Mutations in a nanobody designed against a BadM/Rrf2 family regulator

The target is a bacterial transcriptional regulator of the BadM/Rrf2 family. The site is a largely helical surface where acidic side chains lie beside nonpolar ones, and the binder is a 118-residue nanobody, numbered sequentially rather than by an antibody scheme. All structures, and all judgments of whether binding rises, falls or holds, are computed rather than measured.

Target sequence: MFISTRGRYALRVMIDLAETSNGEYVPMKTIAERQDISLKYLERILPILKKNGLVEGIQGKGGGYRLCRAPEKYPVGEILRLTEGDLAPVACLECGAAPCDRRNECRTIGMWEKLDSLINDYFDGVTIADLMKK

Starting nanobody: QVQLVESGGGLVQPGGSLRLSCVASGFTGGFYLSNWFRQAPGKEREFVAGVSRSGKKTYYADSVKGRFTVSRDDAKNTVYLQMNSLKPEDTGVYYCKRFASGFSEPLWGQGTQVTVSS

Here is the predicted structure of the unmutated complex.
């Protein structure tokens, strides 16, 4: 498992909106300037977040993006799965993986299954609110 | 083909209760975070409730907290939404959204209509 720049930037965008939100829409350019992220990159991230119910957006003059839940209602795992996909620690735990010919002989699979559970429970329990400055 | 199918919607009077189900078919893998959303006519889709993979963490929109309960039964690949003390403002199409192992995008159901009116 490897968390890419896409995952890290999506989290920074969500934290930025949480910290600056007072119910107003934030223009994409404003987020780009504050976070030092290119507009072109935000144009790839923000529509995905909107499509999946994490932010609201309006077009035109005075438009932009805002959170549509309180920050404590956003588990980090929801965001990371949109950017990274399956958070499985090893390939043989991913859906669609070929059956492992050595599954009955695999002495480590129980350990990996436990780690998968720990990773997913952790990310589903950490919220955007937990990552904000006080 | 993997499909999420919501059911349990209907017409109910204010103060009534409904139990929604979201059943997965064509998939035997695991689900991670599972969420309910709703959309009223003319409004954007809004978050209602969510439950973590283990079931130990639950999240509720402030508008439904204390009235709705989200839960899951992994043996049946099902997530539930128990809706009590329903109000006219709870009216809308309810969708489940679930993160599944091996998928790069979340799965969405087709929705079930909930109507709360006298």
């Amino acid at each position: 498992m490897f968390i890419s720049t896409r995952g890290r930037y999506a989290l920074r965008v969500m934290i930025d909106l949480a910290e600056t939100s007072n119910g107003e829409y934030v223009p994409m350019k404003t987020i780009a300037e504050r976070q030092d992220i290119s507009l072109k990159y935000l144009e790839r991230i923000l529509p995905i977040l909107k499509k999946n119910g994490l932010v609201e957006g309006i077009q035109g003059k005075g438009g932009g993006y805002r959170l549509c839940r309180a920050p404590e209602k956003y588990p980090v795992g929801e965001i990371l799965r949109l950017t990274e996909g399956d958070l499985a620690p090893v390939a043989c735990l991913e859906c669609g993986a070929a059956p492992c010919d050595r599954r009955n002989e695999c002495r480590t699979i129980g350990m990996w299954e436990k780690l998968d559970s720990l990773i997913n429970d952790y990310f589903d329990g950490v919220t955007i609110a937990d990552l904000m400055k006080k | 083909q993997v499909q999420l199918v919501e059911s349990g919607g209907g017409l109910v009077q204010p103060g009534g209760s409904l139990r929604l189900s979201c059943v997965a078919s064509g998939f035997t893998g695991g689900f991670y975070l599972s969420n309910w959303f709703r959309q009223a006519p003319g409004k954007e889709r809004e978050f209602v409730a969510g439950v973590s993979r283990s079931g130990k963490k639950t999240y509720y929109a402030d508008s439904v907290k204390g009235r709705f309960t989200v839960s899951r039964d992994d043996a049946k690949n099902t997530v539930y939404l128990q809706m009590n003390s329903l109000k006219p403002e709870d009216t809308g199409v309810y969708y489940c959204k679930r993160f599944a192992s091996g998928f790069s995008e979340p799965l969405w159901g087709q929705g079930t209509q909930v109507t709360v009116s006298s």

In the starting model, all three complementarity-determining regions (CDRs) and part of the framework meet the target, around its Pro75, Glu78, Arg81, Leu82 and Asp124. Each round mutates the parent, meaning the best design so far, which is initially the starting nanobody. Mutations always name binder residues.

Round 1 tests Tyr59Asp + Lys97Ser. In CDR2, Tyr59 rests on target Pro75 and Thr127 and hydrogen-bonds to the Asp124 backbone. In CDR3, Lys97 forms a salt bridge with target Glu78 and a hydrogen bond to the Asn52 backbone. The binder bearing both mutations is predicted to stick far less well than the parent. It has no reliable modelled placement. Losing either the ring or the charge pair could be responsible.

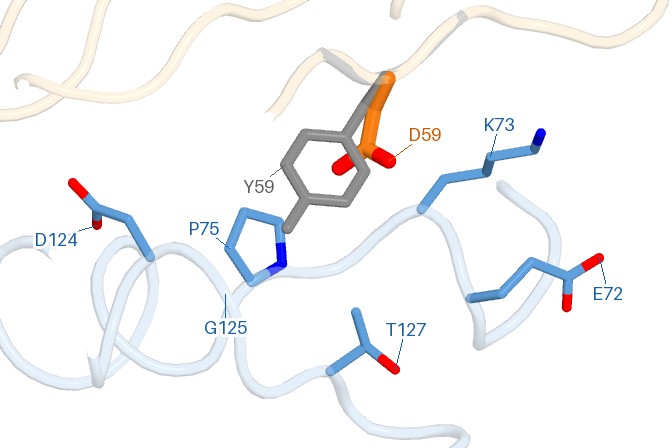
Tyr59Asp, overlaid on the parent's pose near target Pro75, Asp124 and Thr127, with the old side chain gray, the new one orange and target residues blue. Throughout, dashed lines are the polar contacts of just the one model drawn; the text counts only contacts that most of the models share.

Round 2 combines Lys97Gln + Ser104Phe, replacing the lysine paired with target Glu78 and a CDR3 serine that grazes target Arg81 and Gly85. Given these mutations, the variant is expected to fall far short of the parent in binding. Phe104 lies against target Gly85, while Gln97 only brushes Asn52 and Glu78. The missing salt bridge is a plausible cause, although the two changes are not separated.

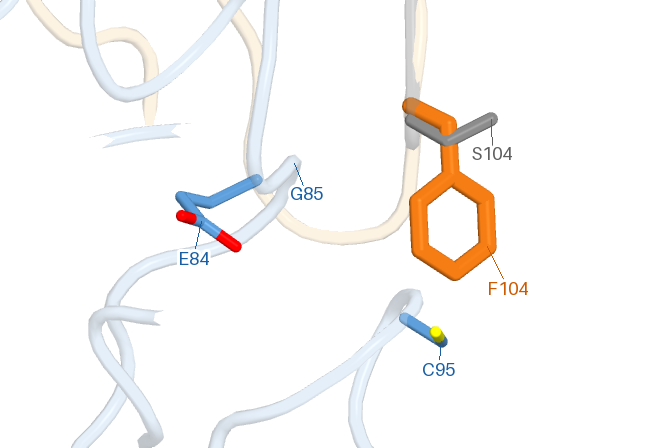
Ser104Phe beside target Glu84, Gly85 and Cys95.

Round 3 introduces Tyr32Trp + Phe99Asn. Tyr32, in CDR1, contacts target Arg81 and Asn120 and hydrogen-bonds to Asp86, while Phe99, in CDR3, covers target Glu78, Arg81 and Leu82. The sequence containing this pair is predicted to bind much more loosely. Its position on the target is uncertain. Tryptophan adds bulk and lacks the hydroxyl, and asparagine gives up a broad nonpolar face, so either might disrupt the fit.

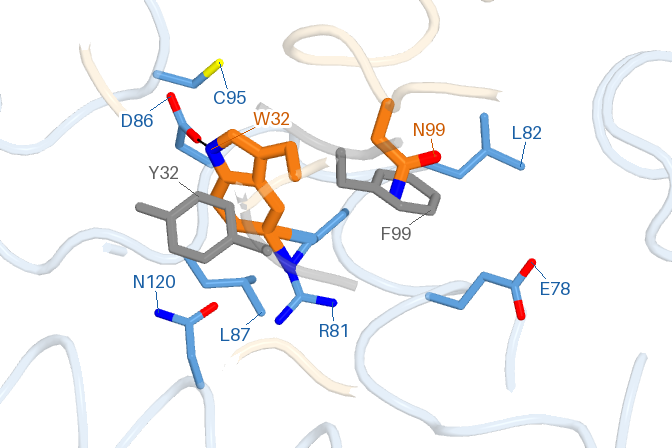
Tyr32Trp + Phe99Asn among target Glu78, Arg81, Leu82, Asp86 and Asn120.

Round 4 makes the single mutation Leu33Gln in CDR1, where the leucine nestles among target Pro75, Glu78 and Asp124. The glutamine-bearing binder is predicted to hold the target far less well than the parent. No dependable pose emerges. The position probably needs a nonpolar side chain to fit against the proline and the carbon portions of the two acids, where an amide would be costly to bury.

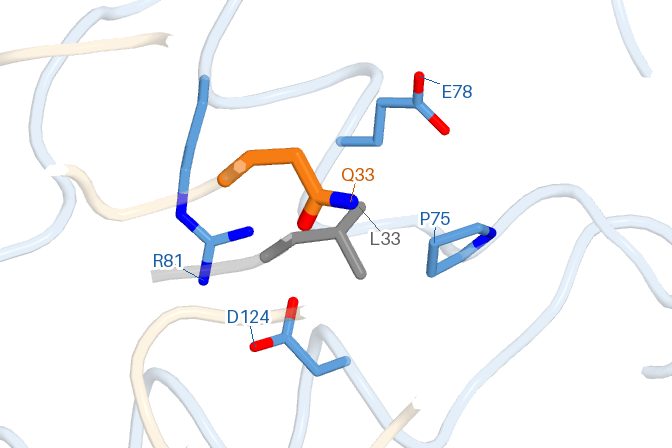
Leu33Gln with target Pro75, Glu78, Arg81 and Asp124.

Round 5 tests Tyr59His alone, exchanging the ring that lies on target Pro75 and Thr127. With this mutation, expected binding falls well below the parent's. The model cannot place the variant with confidence. Histidine is aromatic but smaller and more polar, which suggests that ring size or nonpolar surface matters here.

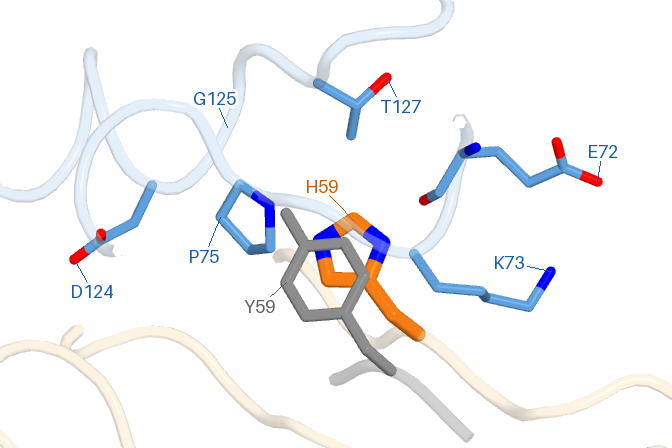
Tyr59His near target Lys73, Pro75, Asp124 and Thr127.

Round 6 introduces Lys57Tyr in CDR2, where the lysine rests only on target Gly125. The sequence containing Tyr57 is predicted to bind more tightly and becomes the parent. The ring spreads across target Asp121, Asp124 and Gly125. Elsewhere, binder Tyr32 gains contact with target Asp116, and binder Gly102 makes a backbone hydrogen bond with target Gly96. Lys57 had no salt bridge despite the nearby acids, so broader packing likely offers more than its charge did.

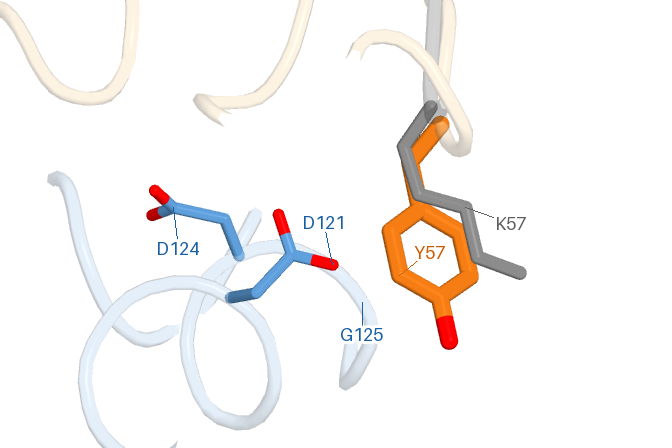
Lys57Tyr against target Asp121, Asp124 and Gly125.

Round 7 tests Tyr59Thr. In the new parent, Tyr59 touches target Lys73 as well as Pro75 and Thr127, and still bonds to the Asp124 backbone. The binder bearing threonine is predicted to stick much less well. Of those contacts, only the one with Lys73 survives, presumably because the short side chain cannot span the surface that the ring covers.

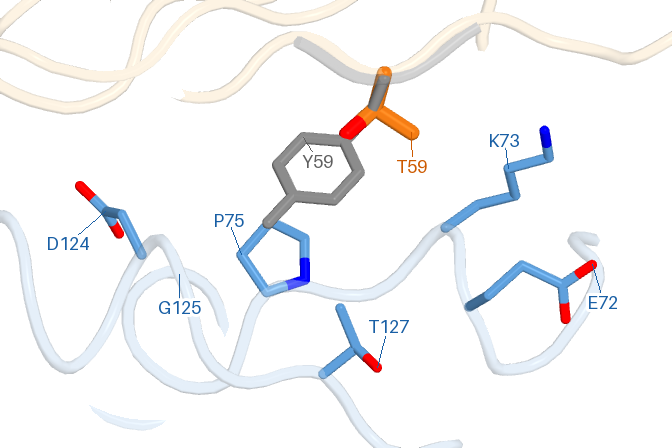
Tyr59Thr near target Lys73, Pro75, Asp124 and Thr127.

Round 8 makes Asn35His in CDR1, replacing a residue that hydrogen-bonds to target Glu78. Given this mutation, the variant is expected to roughly equal the parent, which is retained. His35 keeps the bond and also presses against Glu78, but some contacts elsewhere lapse, including the bond between binder Gly102 and target Gly96. The position appears to accept a larger hydrogen-bond donor without net benefit.

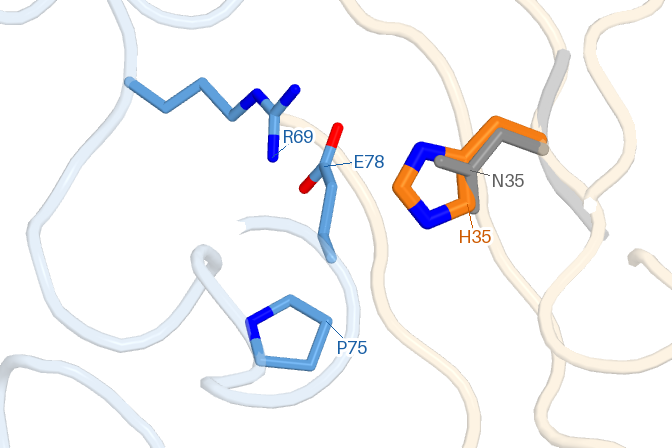
Asn35His with target Arg69, Pro75 and Glu78.

Round 9 tests Tyr59Phe, removing the hydroxyl that reaches the backbone of target Asp124. The sequence containing Phe59 is predicted to bind with about the same tightness, and the parent stays. The ring remains on target Lys73 and Pro75, without the hydrogen bond or the Thr127 contact. Other contacts rearrange, and binder Arg53 pairs with target Asp116. Set beside the histidine and threonine variants, this suggests that the six-membered ring matters more than its hydroxyl.

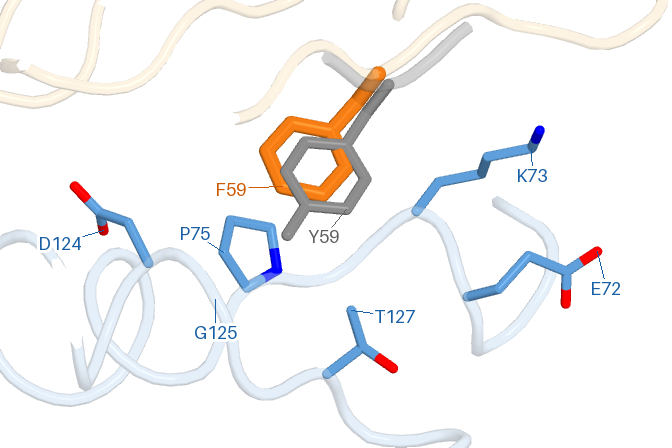
Tyr59Phe near target Lys73, Pro75, Asp124 and Thr127.

Round 10 applies Phe99Asn alone, at the ring covering target Glu78, Arg81 and Leu82. The resulting binder is predicted to adhere far less well than the parent. Asn99 makes no persistent contact with the target, and binder Tyr32 shifts from target Asp116 to Asp86. A small polar side chain seems unable to replace the ring's packing, a loss that could also account for round 3.

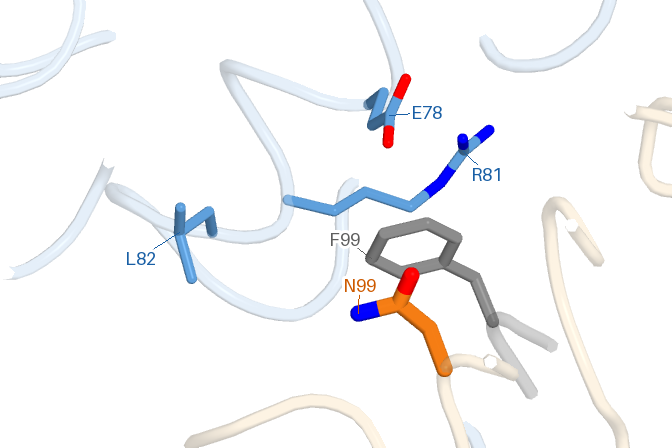
Phe99Asn facing target Glu78, Arg81 and Leu82.

Round 11 combines Ser54Asn + Phe99Arg. Ser54, in CDR2, hydrogen-bonds to target Asp121 through both backbone and side chain, and Phe99 lies on the patch around target Leu82. Given this pair, expected binding drops far below the parent's. No trustworthy pose is obtained. Arginine might suit target Glu78, but it would also bring positive charge toward Arg81 and forfeit the ring. The contribution of Asn54 is unresolved.

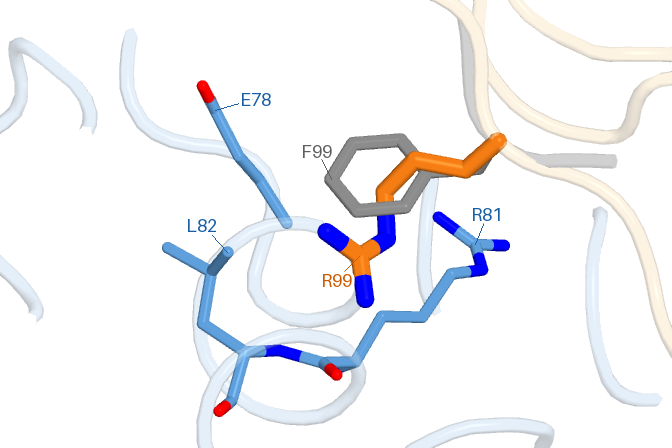
Phe99Arg, overlaid on the parent's pose, with target Glu78, Arg81 and Leu82.

Round 12 tests Asn35Leu + Tyr59His, altering a hydrogen-bond partner of target Glu78 and the ring on target Lys73, Pro75 and Thr127. The sequence containing both is predicted to bind much more loosely. Leu35 touches Glu78 but cannot hydrogen-bond to it. His59 keeps Pro75 and the bond to the Asp124 backbone while losing Lys73 and Thr127. Tyr59His was already unfavorable alone in round 5, so the cost of Leu35 remains unknown.

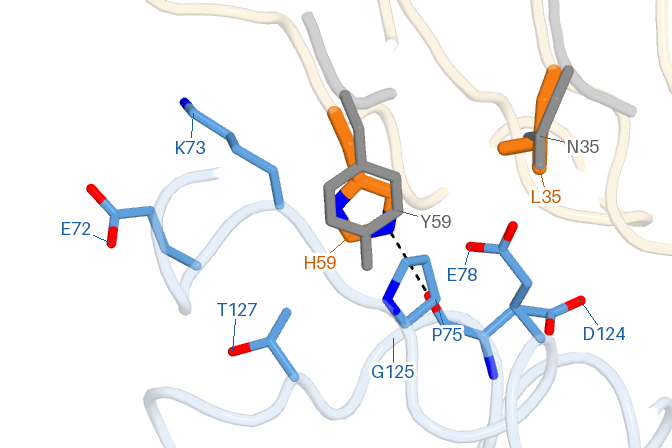
Asn35Leu + Tyr59His among target Lys73, Pro75, Glu78, Asp124 and Thr127.

Round 13 introduces Leu33His + Lys97Leu. Leu33 sits among target Pro75, Glu78 and Asp124, and Lys97 bonds to target Asn52 and Glu78. The binder bearing these mutations is predicted to stick far less well than the parent. The pose shifts, His33 loses Asp124, and Leu97 merely skims Asn52. Added polarity at position 33 and the lost charge at 97 are both credible causes.

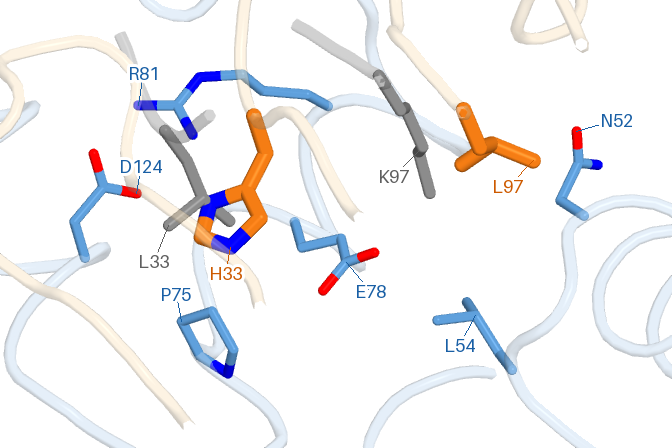
Leu33His + Lys97Leu with target Asn52, Pro75, Glu78 and Asp124.

Round 14 makes Phe103Asp in CDR3, where the phenylalanine only lightly touches target Asp86 and Cys95. Given this mutation, the variant is expected to fall short of the parent. Asp103 just reaches target Gly85. Elsewhere, salt bridges form from binder Arg53 to target Asp116 and from binder Glu105 to target Lys51, while binder Tyr32 and Leu33 lose contacts. The local contacts do not explain the decline, though another negative charge may suit this acidic surface poorly.

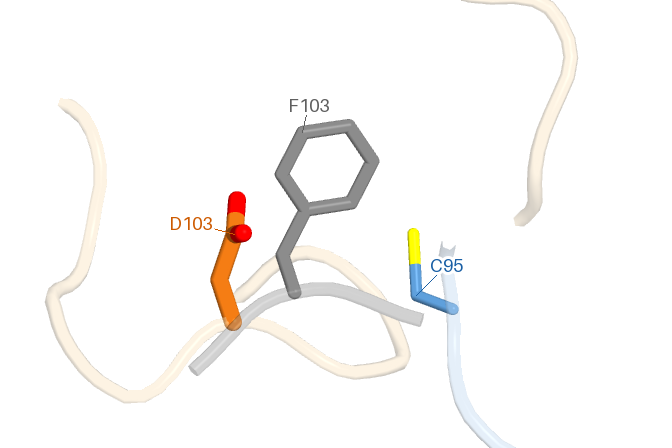
Phe103Asp near target Cys95.

Round 15 combines Arg53Gly + Ser101Arg. Arg53, in CDR2, has marginal contact with target Asp121 and Asp124, as does Ser101, in CDR3, with target Asp86 and Leu93. The sequence containing this pair is predicted to bind more tightly and replaces the parent. The backbone of binder Gly53 hydrogen-bonds to target Asp121. Arg101 lies along target Glu113, forms salt bridges with it and Asp116, and hydrogen-bonds to its backbone and to Ser117. Binder Gly102 loses its bonds to target Asp86 and Gly96. The arginine's reach into an acidic helical patch is an attractive explanation, but glycine may also let CDR2 settle closer, and neither mutation is tested alone.

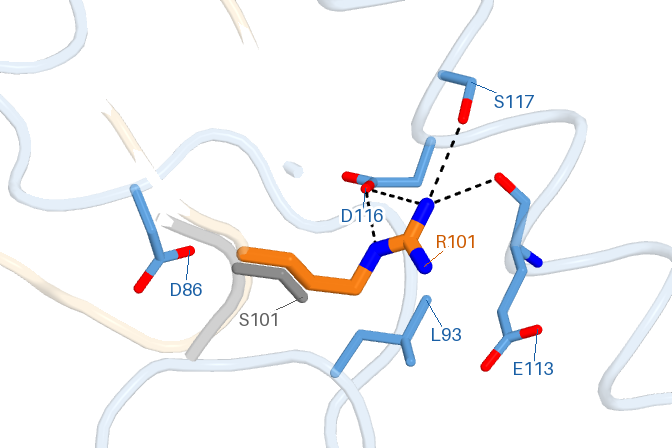
Ser101Arg among target Asp86, Leu93, Glu113, Asp116 and Ser117.

The best design overall carries Arg53Gly + Lys57Tyr + Ser101Arg. It is predicted to bind far better than the starting nanobody, and its interface is modelled with confidence.

Final nanobody: QVQLVESGGGLVQPGGSLRLSCVASGFTGGFYLSNWFRQAPGKEREFVAGVSGSGKYTYYADSVKGRFTVSRDDAKNTVYLQMNSLKPEDTGVYYCKRFARGFSEPLWGQGTQVTVSS

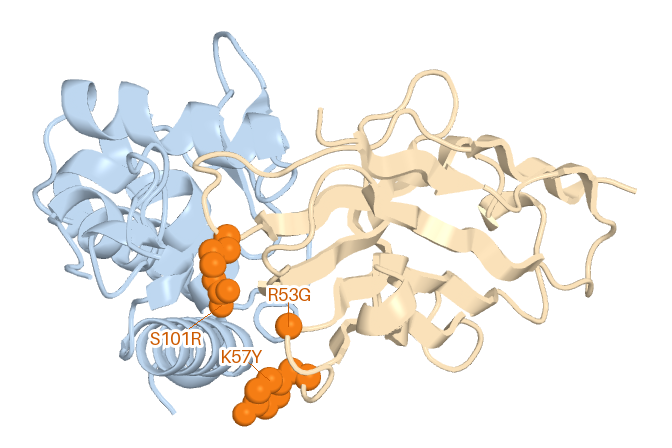
The whole final complex, with the target pale blue, the binder pale orange and side chains that differ from the start as orange spheres.

For this target, the predictions favor a nonpolar core at three binder positions: leucine at 33 against target Pro75 and Glu78, tyrosine or phenylalanine at 59 on target Pro75, and phenylalanine at 99 over target Arg81 and Leu82. Tyrosine at 57 extends the packing across target Asp121 and Gly125.

Around that core, they favor partners for the target's acids. Asparagine or histidine at binder position 35 serves target Glu78, as does Lys97, although that lysine is only ever replaced alongside another residue. Arg101 facing target Glu113 and Asp116 is favored together with glycine at binder position 53, near target Asp121. The changes to avoid are smaller or more polar side chains in the core, an acid at 103 and, less certainly, loss of the positive charge at 97.